# Mutating a nanobody against a KaiB domain-containing protein

The target was a KaiB domain-containing protein from Rhodospirillales.

Target sequence: MLGRGRHRSLSPYGHIKLALFVDGGLLSTFVLKQVDDLKEEFDIQDDQLTTYNVRDDIEVAMEYNIIACPTLVRLDVRPPRFLIGELRNRAMVLAFLNINAADGKQG

Starting nanobody, numbered sequentially along the chain: QVQLQESGGGLVQPGGSLRLSCAASGSISSFNVMGWYRQTPGNQRELVATINRGGGAVYADSLKGRFTISRENAENTVYLQMNSLKPEDTAIYYCKYVKIRRDPGADNYWGQGTQVTVSS

The two are predicted to dock like this:
């Protein structure tokens, strides 16, 4: 595991909670690899991200109104924020990761 | 800790109707989806219908409008109205409650199942 607790790194993304919705298609498979790279680059831990297959997790997909796959969701902000499709546009990915929390978690 | 109590199953002739009910109790969340799945021997459970608290519903394509799901949020109860029943609808029907957590994850709860038998 990472040596994170020993040094107390102040990762700007330690508070982020993510859900990735996939459907088994080629685009979803590509984004799974992009997400692996993103987790490594921004020090996002495995417990910060949950991957859902919309065919298996229909209720979760329905509750979050997932209309396309792949979709990456910030769950630590209110309302949840969505990034649909490939993670090719780095400026959009950075903006997505830097969205400030809108509620309650400031305390 | 969610407990599910199903009712309404039974034996019915083809073309008949049944209404299934499922009441949820315990640690009821504000983020939940309830629904029905069915299972025949040797097969996986398949979705019948599911509904969120706002009334948005999804149905399996094979039902062709014969079944209607609804819910009463104040009672945490979901209903399945089954019309024009066919022998192919014979199965154990399971209530499902999905608690969606704010920190990613979902907890699935299943009822014990209620038998629906459609036979001539």
């Amino acid at each position: 595991m990472l040596g994170r607790g020993r040094h107390r790194s102040l990762s700007p993304y330690g508070h982020i909670k993510l859900a990735l919705f996939v459907d088994g298609g080629l685009l979803s498979t590509f984004v799974l690899k992009q997400v692996d790279d993103l987790k490594e680059e921004f020090d996002i831990q495995d417990d910060q991200l949950t991957t859902y297959n919309v065919r298996d997790d229909i209720e979760v997909a329905m509750e979050y109104n997932i209309i396309a796959c792949p979709t990456l969701v910030r769950l630590d902000v209110r309302p949840p924020r969505f990034l649909i499709g490939e993670l090719r546009n780095r400026a959009m990915v950075l903006a997505f990761l830097n969205i400030n929390a809108a509620d309650g978690k400031q305390g | 800790q969610v407990q599910l109590q199903e009712s309404g199953g039974g034996l019915v002739q083809p073309g008949g109707s049944l209404r299934l009910s499922c009441a949820a109790s315990g640690s009821i969340s504000s983020f939940n989806v309830m629904g029905w799945y069915r299972q025949t021997p040797g097969n996986q459970r398949e979705l019948v219908a599911t509904i969120n608290r706002g009334g948005g519903a999804v149905y399996a394509d094979s039902l062709k409008g014969r079944f209607t799901i609804s819910r009463e949020n104040a009672e945490n109860t979901v209903y399945l109205q089954m019309n024009s029943l066919k022998p192919e609808d014979t199965a154990i029907y399971y209530c499902k409650y999905v608690k969606i957590r704010r920190d990613p994850g979902a907890d699935n709860y299943w009822g014990q199942g209620t038998q629906v038998t459609v036979s001539s």

All structures and changes in binding described here were computed, and none was measured.

## V33→K

The V33→K variant was predicted to associate with the target far less readily than the running best, at this point the starting nanobody. In the binder's first antigen-binding loop, CDR1, V33 had rested against target E59 and M62. With lysine there, the complex could not be modelled reliably. A positive charge near a glutamate may look attractive, but the long, charged chain probably fitted poorly where a compact valine had lain beside methionine. V33 was kept.

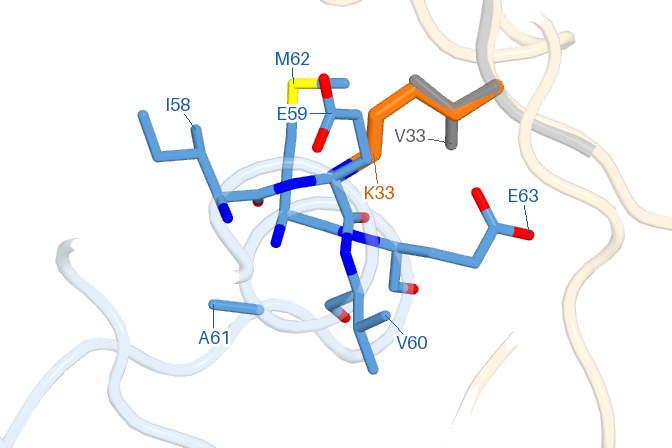
V33→K overlaid on the earlier pose near target E59 and M62, with the old side chain gray, the new one orange and target residues blue. Dashes in these pictures mark polar contacts in a single prediction; the description keeps to bonds found in a majority of the models.

## S30→N

The S30→N variant and the running best were predicted to bind about equally well. Neither serine nor asparagine at this CDR1 position made a consistent contact with the target, so exchanging one small polar residue for another presumably left the interface alone. The mutation was not adopted.

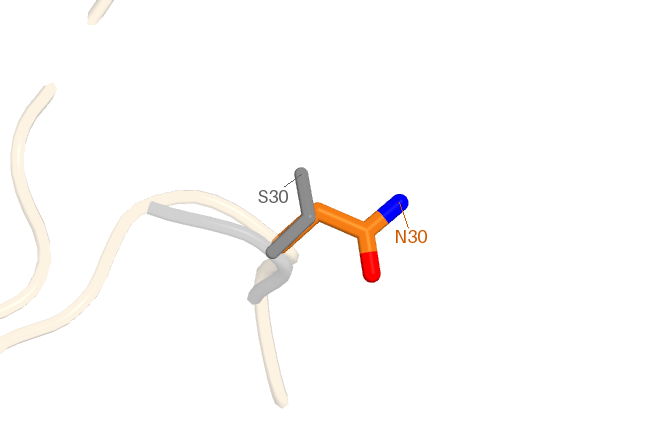
S30→N, with no target residue near enough to be drawn.

## T50→E

With T50→E in place, predicted binding fell sharply. Binder T50, in CDR2, had packed against target M62, and the variant had no dependable bound arrangement. Glutamate is longer than threonine and may have crowded the methionine, while also bringing a negative charge close to target E59. The running best was unchanged.

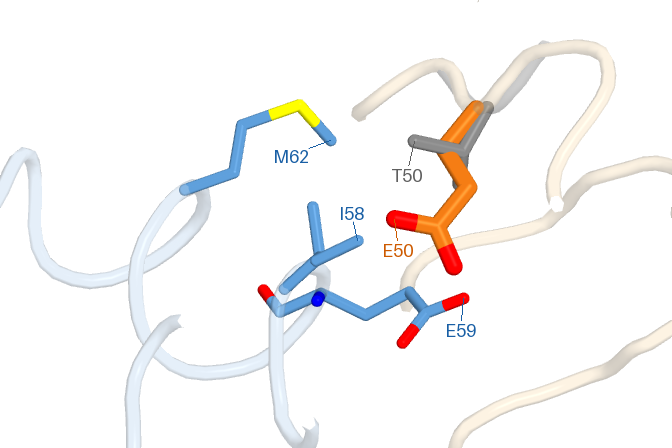
T50→E overlaid on the earlier pose beside target I58, E59 and M62.

## F31→M, V33→I and G105→L

Set against the running best, the variant combining F31→M, V33→I and G105→L was a weaker predicted binder. In CDR1, M31 packed against target E63, which phenylalanine had only grazed, while I33 kept target E59 but exchanged M62 for E63. In CDR3, L105 preserved the backbone hydrogen bond to target Y52 and added packing against Y52, V60, Y64 and L75. Binder D103 also gained a salt bridge to target K17, and binder P104 lost its packing against target L75.

Added contacts therefore did not guarantee a better design. The lost packing may have mattered, or the loop may have needed glycine's flexibility, but the effects could not be separated. None of the mutations was retained.

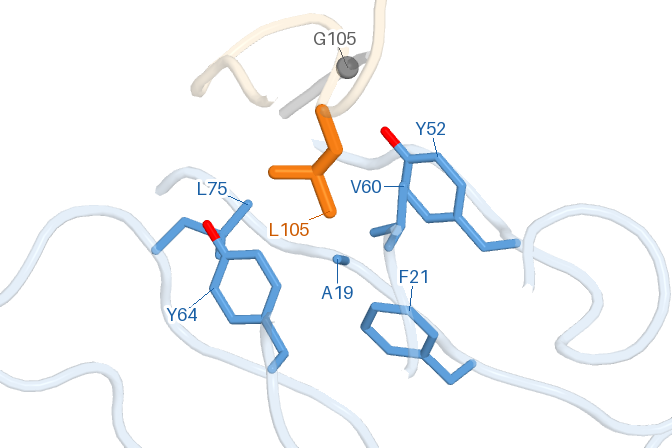
G105→L among target residues including Y52, V60, Y64 and L75.

## R102→L

As a result of R102→L, predicted affinity decreased. Binder R102, in CDR3, had sat near target R78, so removing its positive charge might have been expected to relieve repulsion. Yet the leucine variant could not be placed on the target with confidence, and the contacts did not explain why. Perhaps a wholly hydrophobic side chain suited these charged surroundings poorly. The variant was set aside.

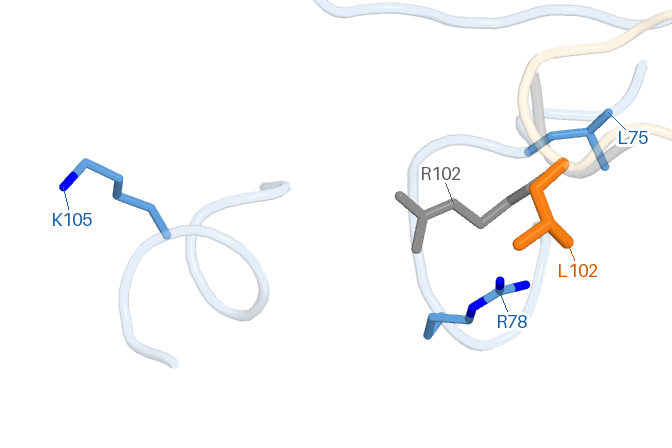
R102→L with target L75, R78 and K105.

## T50→K

The T50→K variant was modelled as associating much less readily than the running best. Threonine's packing against target M62 gave way to an uncertain binding geometry. Since glutamate and lysine carry opposite charges and both fared badly, the likelier problem was their length, or the cost of burying any charge here. Threonine stayed.

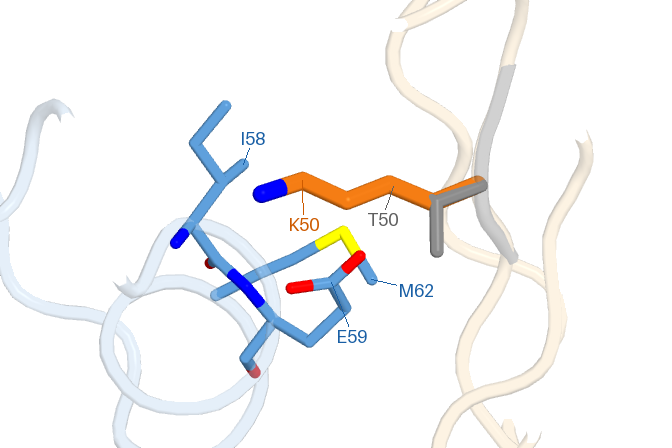
T50→K superimposed on the earlier pose, with target I58, E59 and M62.

## I51→V, V98→N and R102→Q

Compared with the running best, the variant carrying I51→V, V98→N and R102→Q was predicted to bind far more weakly. Previously, I51 in CDR2 had brushed target M62, while in CDR3, V98 had packed against target E59 and R102 had lain near target R78. No reliable complex emerged afterwards. V98 had the most direct packing role, making its replacement a plausible cause, though this variant alone could not establish that. The combination was discarded.

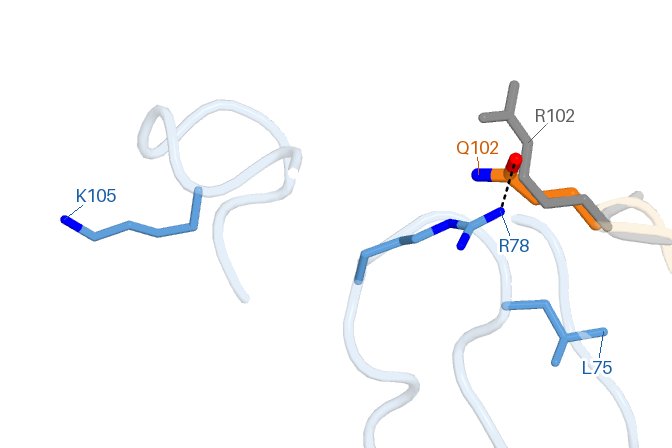
R102→Q with target L75, R78 and K105.

## T50→S

With T50→S in place, computed binding stayed roughly level. Serine packed against target M62 as threonine had. It keeps the hydroxyl and lacks only a methyl group, which suggested that the methyl was dispensable and that a small, uncharged residue was enough at this CDR2 position. With no clear gain, the running best retained threonine.

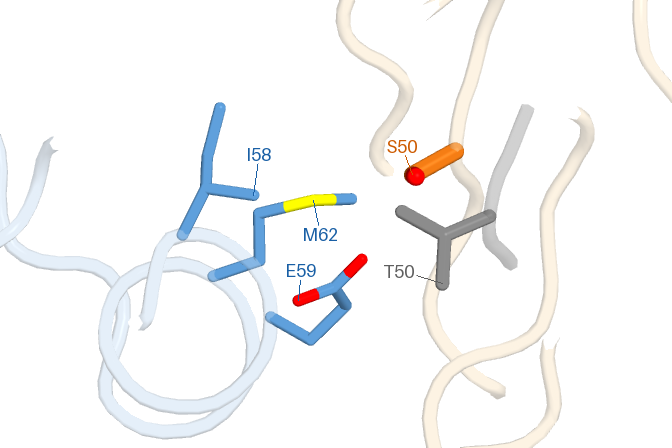
T50→S beside target I58, E59 and M62.

## S30→N, F31→I and G56→N

The variant with S30→N, F31→I and G56→N was a stronger predicted binder than the running best. In CDR1, I31 settled against target E63, where phenylalanine had made only glancing contact, and N30 still had no steady partner. In CDR2, N56 merely skimmed target M62, as glycine had. Unmutated binder residues gained contacts too: T50 packed against target E59, N52 hydrogen-bonded to target E63, and D103 packed against target K17.

The smaller, branched isoleucine may have let the loops sit more snugly on the target helix. S30→N had been neutral alone, but neither F31→I nor G56→N was tested separately, so the credit belonged to the combination. This variant became the running best.

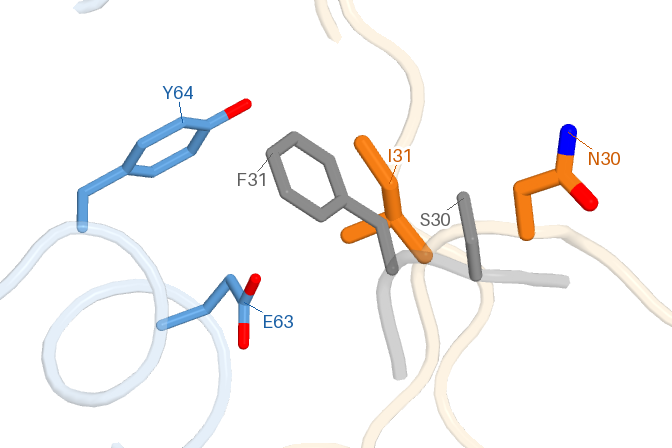
F31→I and S30→N with target E63 and Y64.

## K99→D

Predicted affinity increased as a result of K99→D. Neither residue at this CDR3 position touched the target consistently, so direct contacts did not explain the gain. Reversing the charge might have altered the loop's preferred shape or its longer-range electrostatics. D99 was carried forward in the new running best.

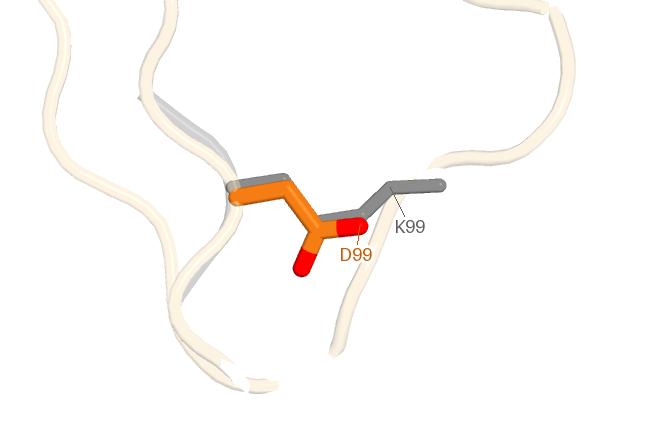
K99→D, with no target residue within drawing distance.

## V98→N

The V98→N variant was expected to associate far less readily than the running best. Binder V98 had packed against target E59, and without it the nanobody had no well-defined placement. Although glutamate ends in a charge, its stem is hydrocarbon, and valine probably covered that stem better than a polar amide could. This single mutation also supported the earlier suspicion about the combination that included it. V98 was kept.

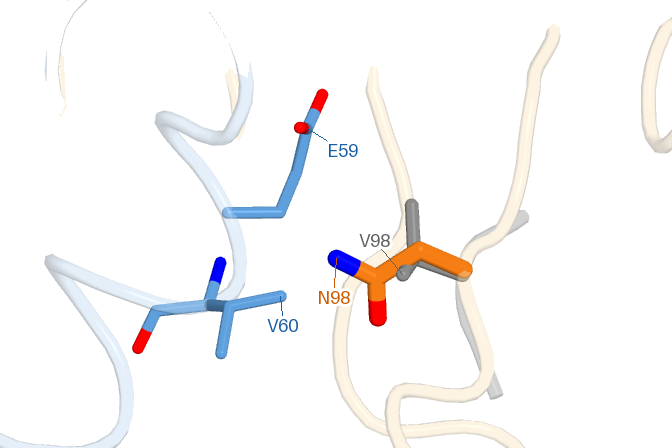
V98→N overlaid on the earlier pose near target E59 and V60.

## R102→T

Between the R102→T variant and the running best, the variant was predicted to bind tighter. Arginine had lightly touched target K17, L75 and R78, whereas threonine lightly touched K17, Y64 and L75. Binder P104 also stopped packing against target K17.

Removing a positive charge near target K17 and R78 may have helped, but leucine had removed it too and fared worse. Threonine's smaller size and hydroxyl could account for the difference, as could the mutations adopted in between. T102 joined the running best.

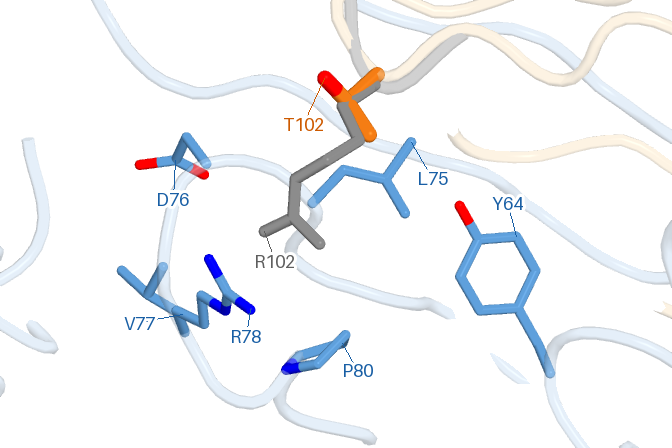
R102→T with target residues including Y64, L75 and R78.

## V58→S, D103→N and P104→A

With V58→S, D103→N and P104→A in place, modelled binding dropped steeply. In CDR2, binder V58 had packed against target M62, which serine scarcely reached. In CDR3, N103 kept aspartate's faint contacts with target K17 and D47. Binder P104 had lain across target Q48, L49 and T50, while alanine instead made a backbone hydrogen bond to target T50.

That bond apparently could not make up for reduced packing at both sites, and losing the proline ring may also have loosened the loop. No single mutation could be blamed, and none was kept.

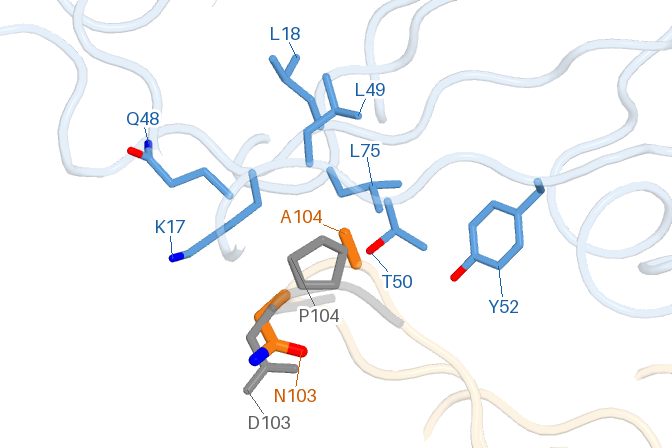
P104→A and D103→N with target residues including K17, Q48, L49 and T50.

## T50→H

Set against the running best, the T50→H variant was a far weaker predicted binder. Binder T50 by now packed against both target E59 and M62, and histidine left no trustworthy model of the complex. Histidine is bulky but often uncharged, so size offered the simplest reading of this position: serine was tolerated, while glutamate, lysine and histidine were not. Threonine remained.

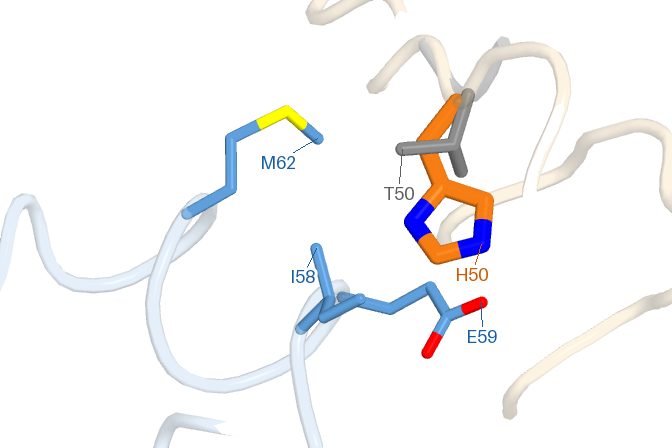
T50→H laid over the earlier pose beside target I58, E59 and M62.

## I51→P, N52→V and P104→A

Together, I51→P, N52→V and P104→A greatly decreased predicted affinity. Binder I51 had only brushed target M62, but binder N52 had packed against it and hydrogen-bonded to target E63. Binder P104 had covered target Q48, L49 and T50. The variant's position on the target was unresolved.

Valine cannot form asparagine's side-chain hydrogen bonds, proline may have distorted the CDR2 backbone, and alanine offers less packing surface than proline. Any of these could have contributed. The running best stood.

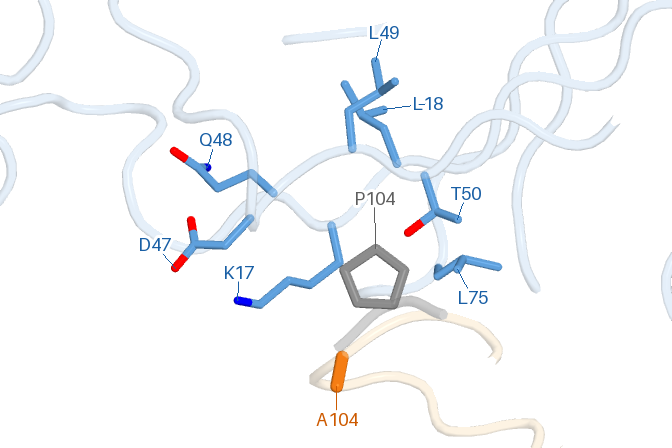
P104→A with target residues including D47, Q48, L49 and T50.

## R101→N

The R101→N variant was predicted to associate much less readily than the running best. In CDR3, arginine's marginal contact with target L75 became an equally marginal one between asparagine and target Y64. Elsewhere, binder D103 gained a salt bridge to target K17, binder P104 packed against that lysine, and binder G105 gained a backbone hydrogen bond to target T50. These contacts did not explain the large loss, although arginine may have supported the loop's shape. R101 was retained.

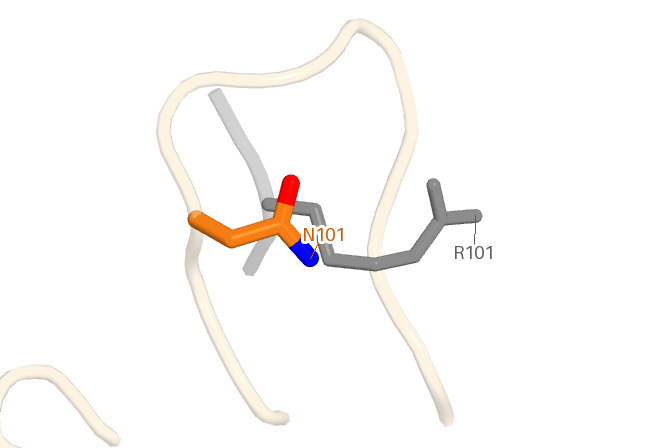
R101→N, with no target residue close enough to appear.

## K96→V, G105→P and A106→P

Relative to the running best, the variant with K96→V, G105→P and A106→P was computed to bind far more weakly. In CDR3, K96 had packed against target E59 and formed a salt bridge with it. Binder G105 had made a backbone hydrogen bond to target Y52, and binder A106 had packed against the same tyrosine. No convincing bound structure was obtained for the variant.

Valine cannot supply the salt bridge, and proline both restricts the backbone and lacks an amide hydrogen to donate. The share due to each mutation remained unknown, and all were dropped.

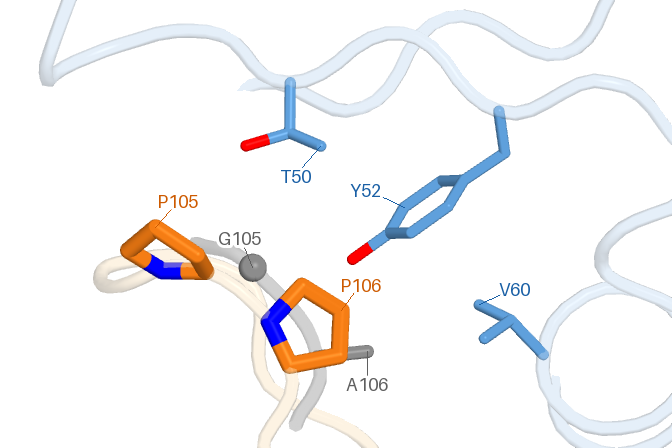
G105→P and A106→P overlaid on the earlier pose with target T50, Y52 and V60.

## The final design and what the target favored

The overall best design carried S30→N, F31→I, G56→N, K99→D and R102→T. It was predicted to bind far better than the starting nanobody, and its interface was modelled with confidence.

Final sequence: QVQLQESGGGLVQPGGSLRLSCAASGSISNINVMGWYRQTPGNQRELVATINRGGNAVYADSLKGRFTISRENAENTVYLQMNSLKPEDTAIYYCKYVDIRTDPGADNYWGQGTQVTVSS

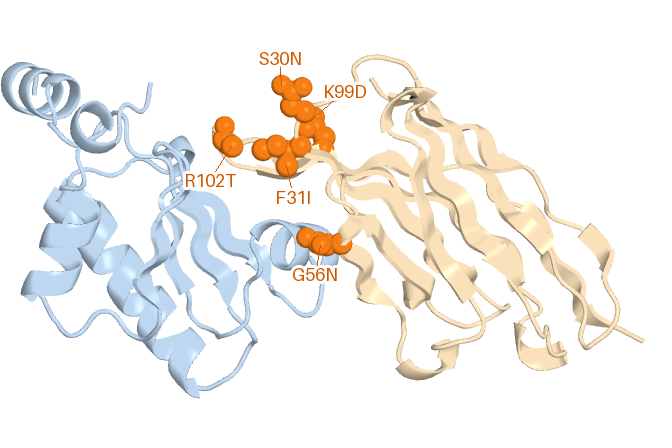
The whole final complex, with the target pale blue, the binder pale orange and the side chains that differ from the start as orange spheres.

The predictions favored a binder that fitted closely around the target's helical stretch from I58 to Y64. Target E59 received a salt bridge from binder K96 and a hydrogen bond from framework Y37, with binder V33, T50 and V98 packed around it. Target M62 lay against binder V33, T50, N52 and V58, and target E63 met binder I31 and the hydrogen bond from N52. Framework L47 covered target I58, while binder I100 spanned target V60, E63 and Y64. The favored binder thus had aliphatic side chains at 31, 33, 58, 98 and 100, a small uncharged one at 50, hydrogen-bonding ones at 37 and 52, and a positive charge at 96, although several of these were never tested alone.

Further along CDR3, the predictions favored keeping P104 against target Q48 to T50, and G105 and A106 against target Y52. They also preferred aspartate at binder position 99, arginine at 101 and threonine at 102, despite little or no direct contact. The clearest changes to avoid were a large residue at binder position 50, lysine at 33, asparagine at 98 or 101, and, less severely, leucine at 102. Preserving the close fit around target E59 and M62 appeared to matter more to predicted binding than adding contacts elsewhere.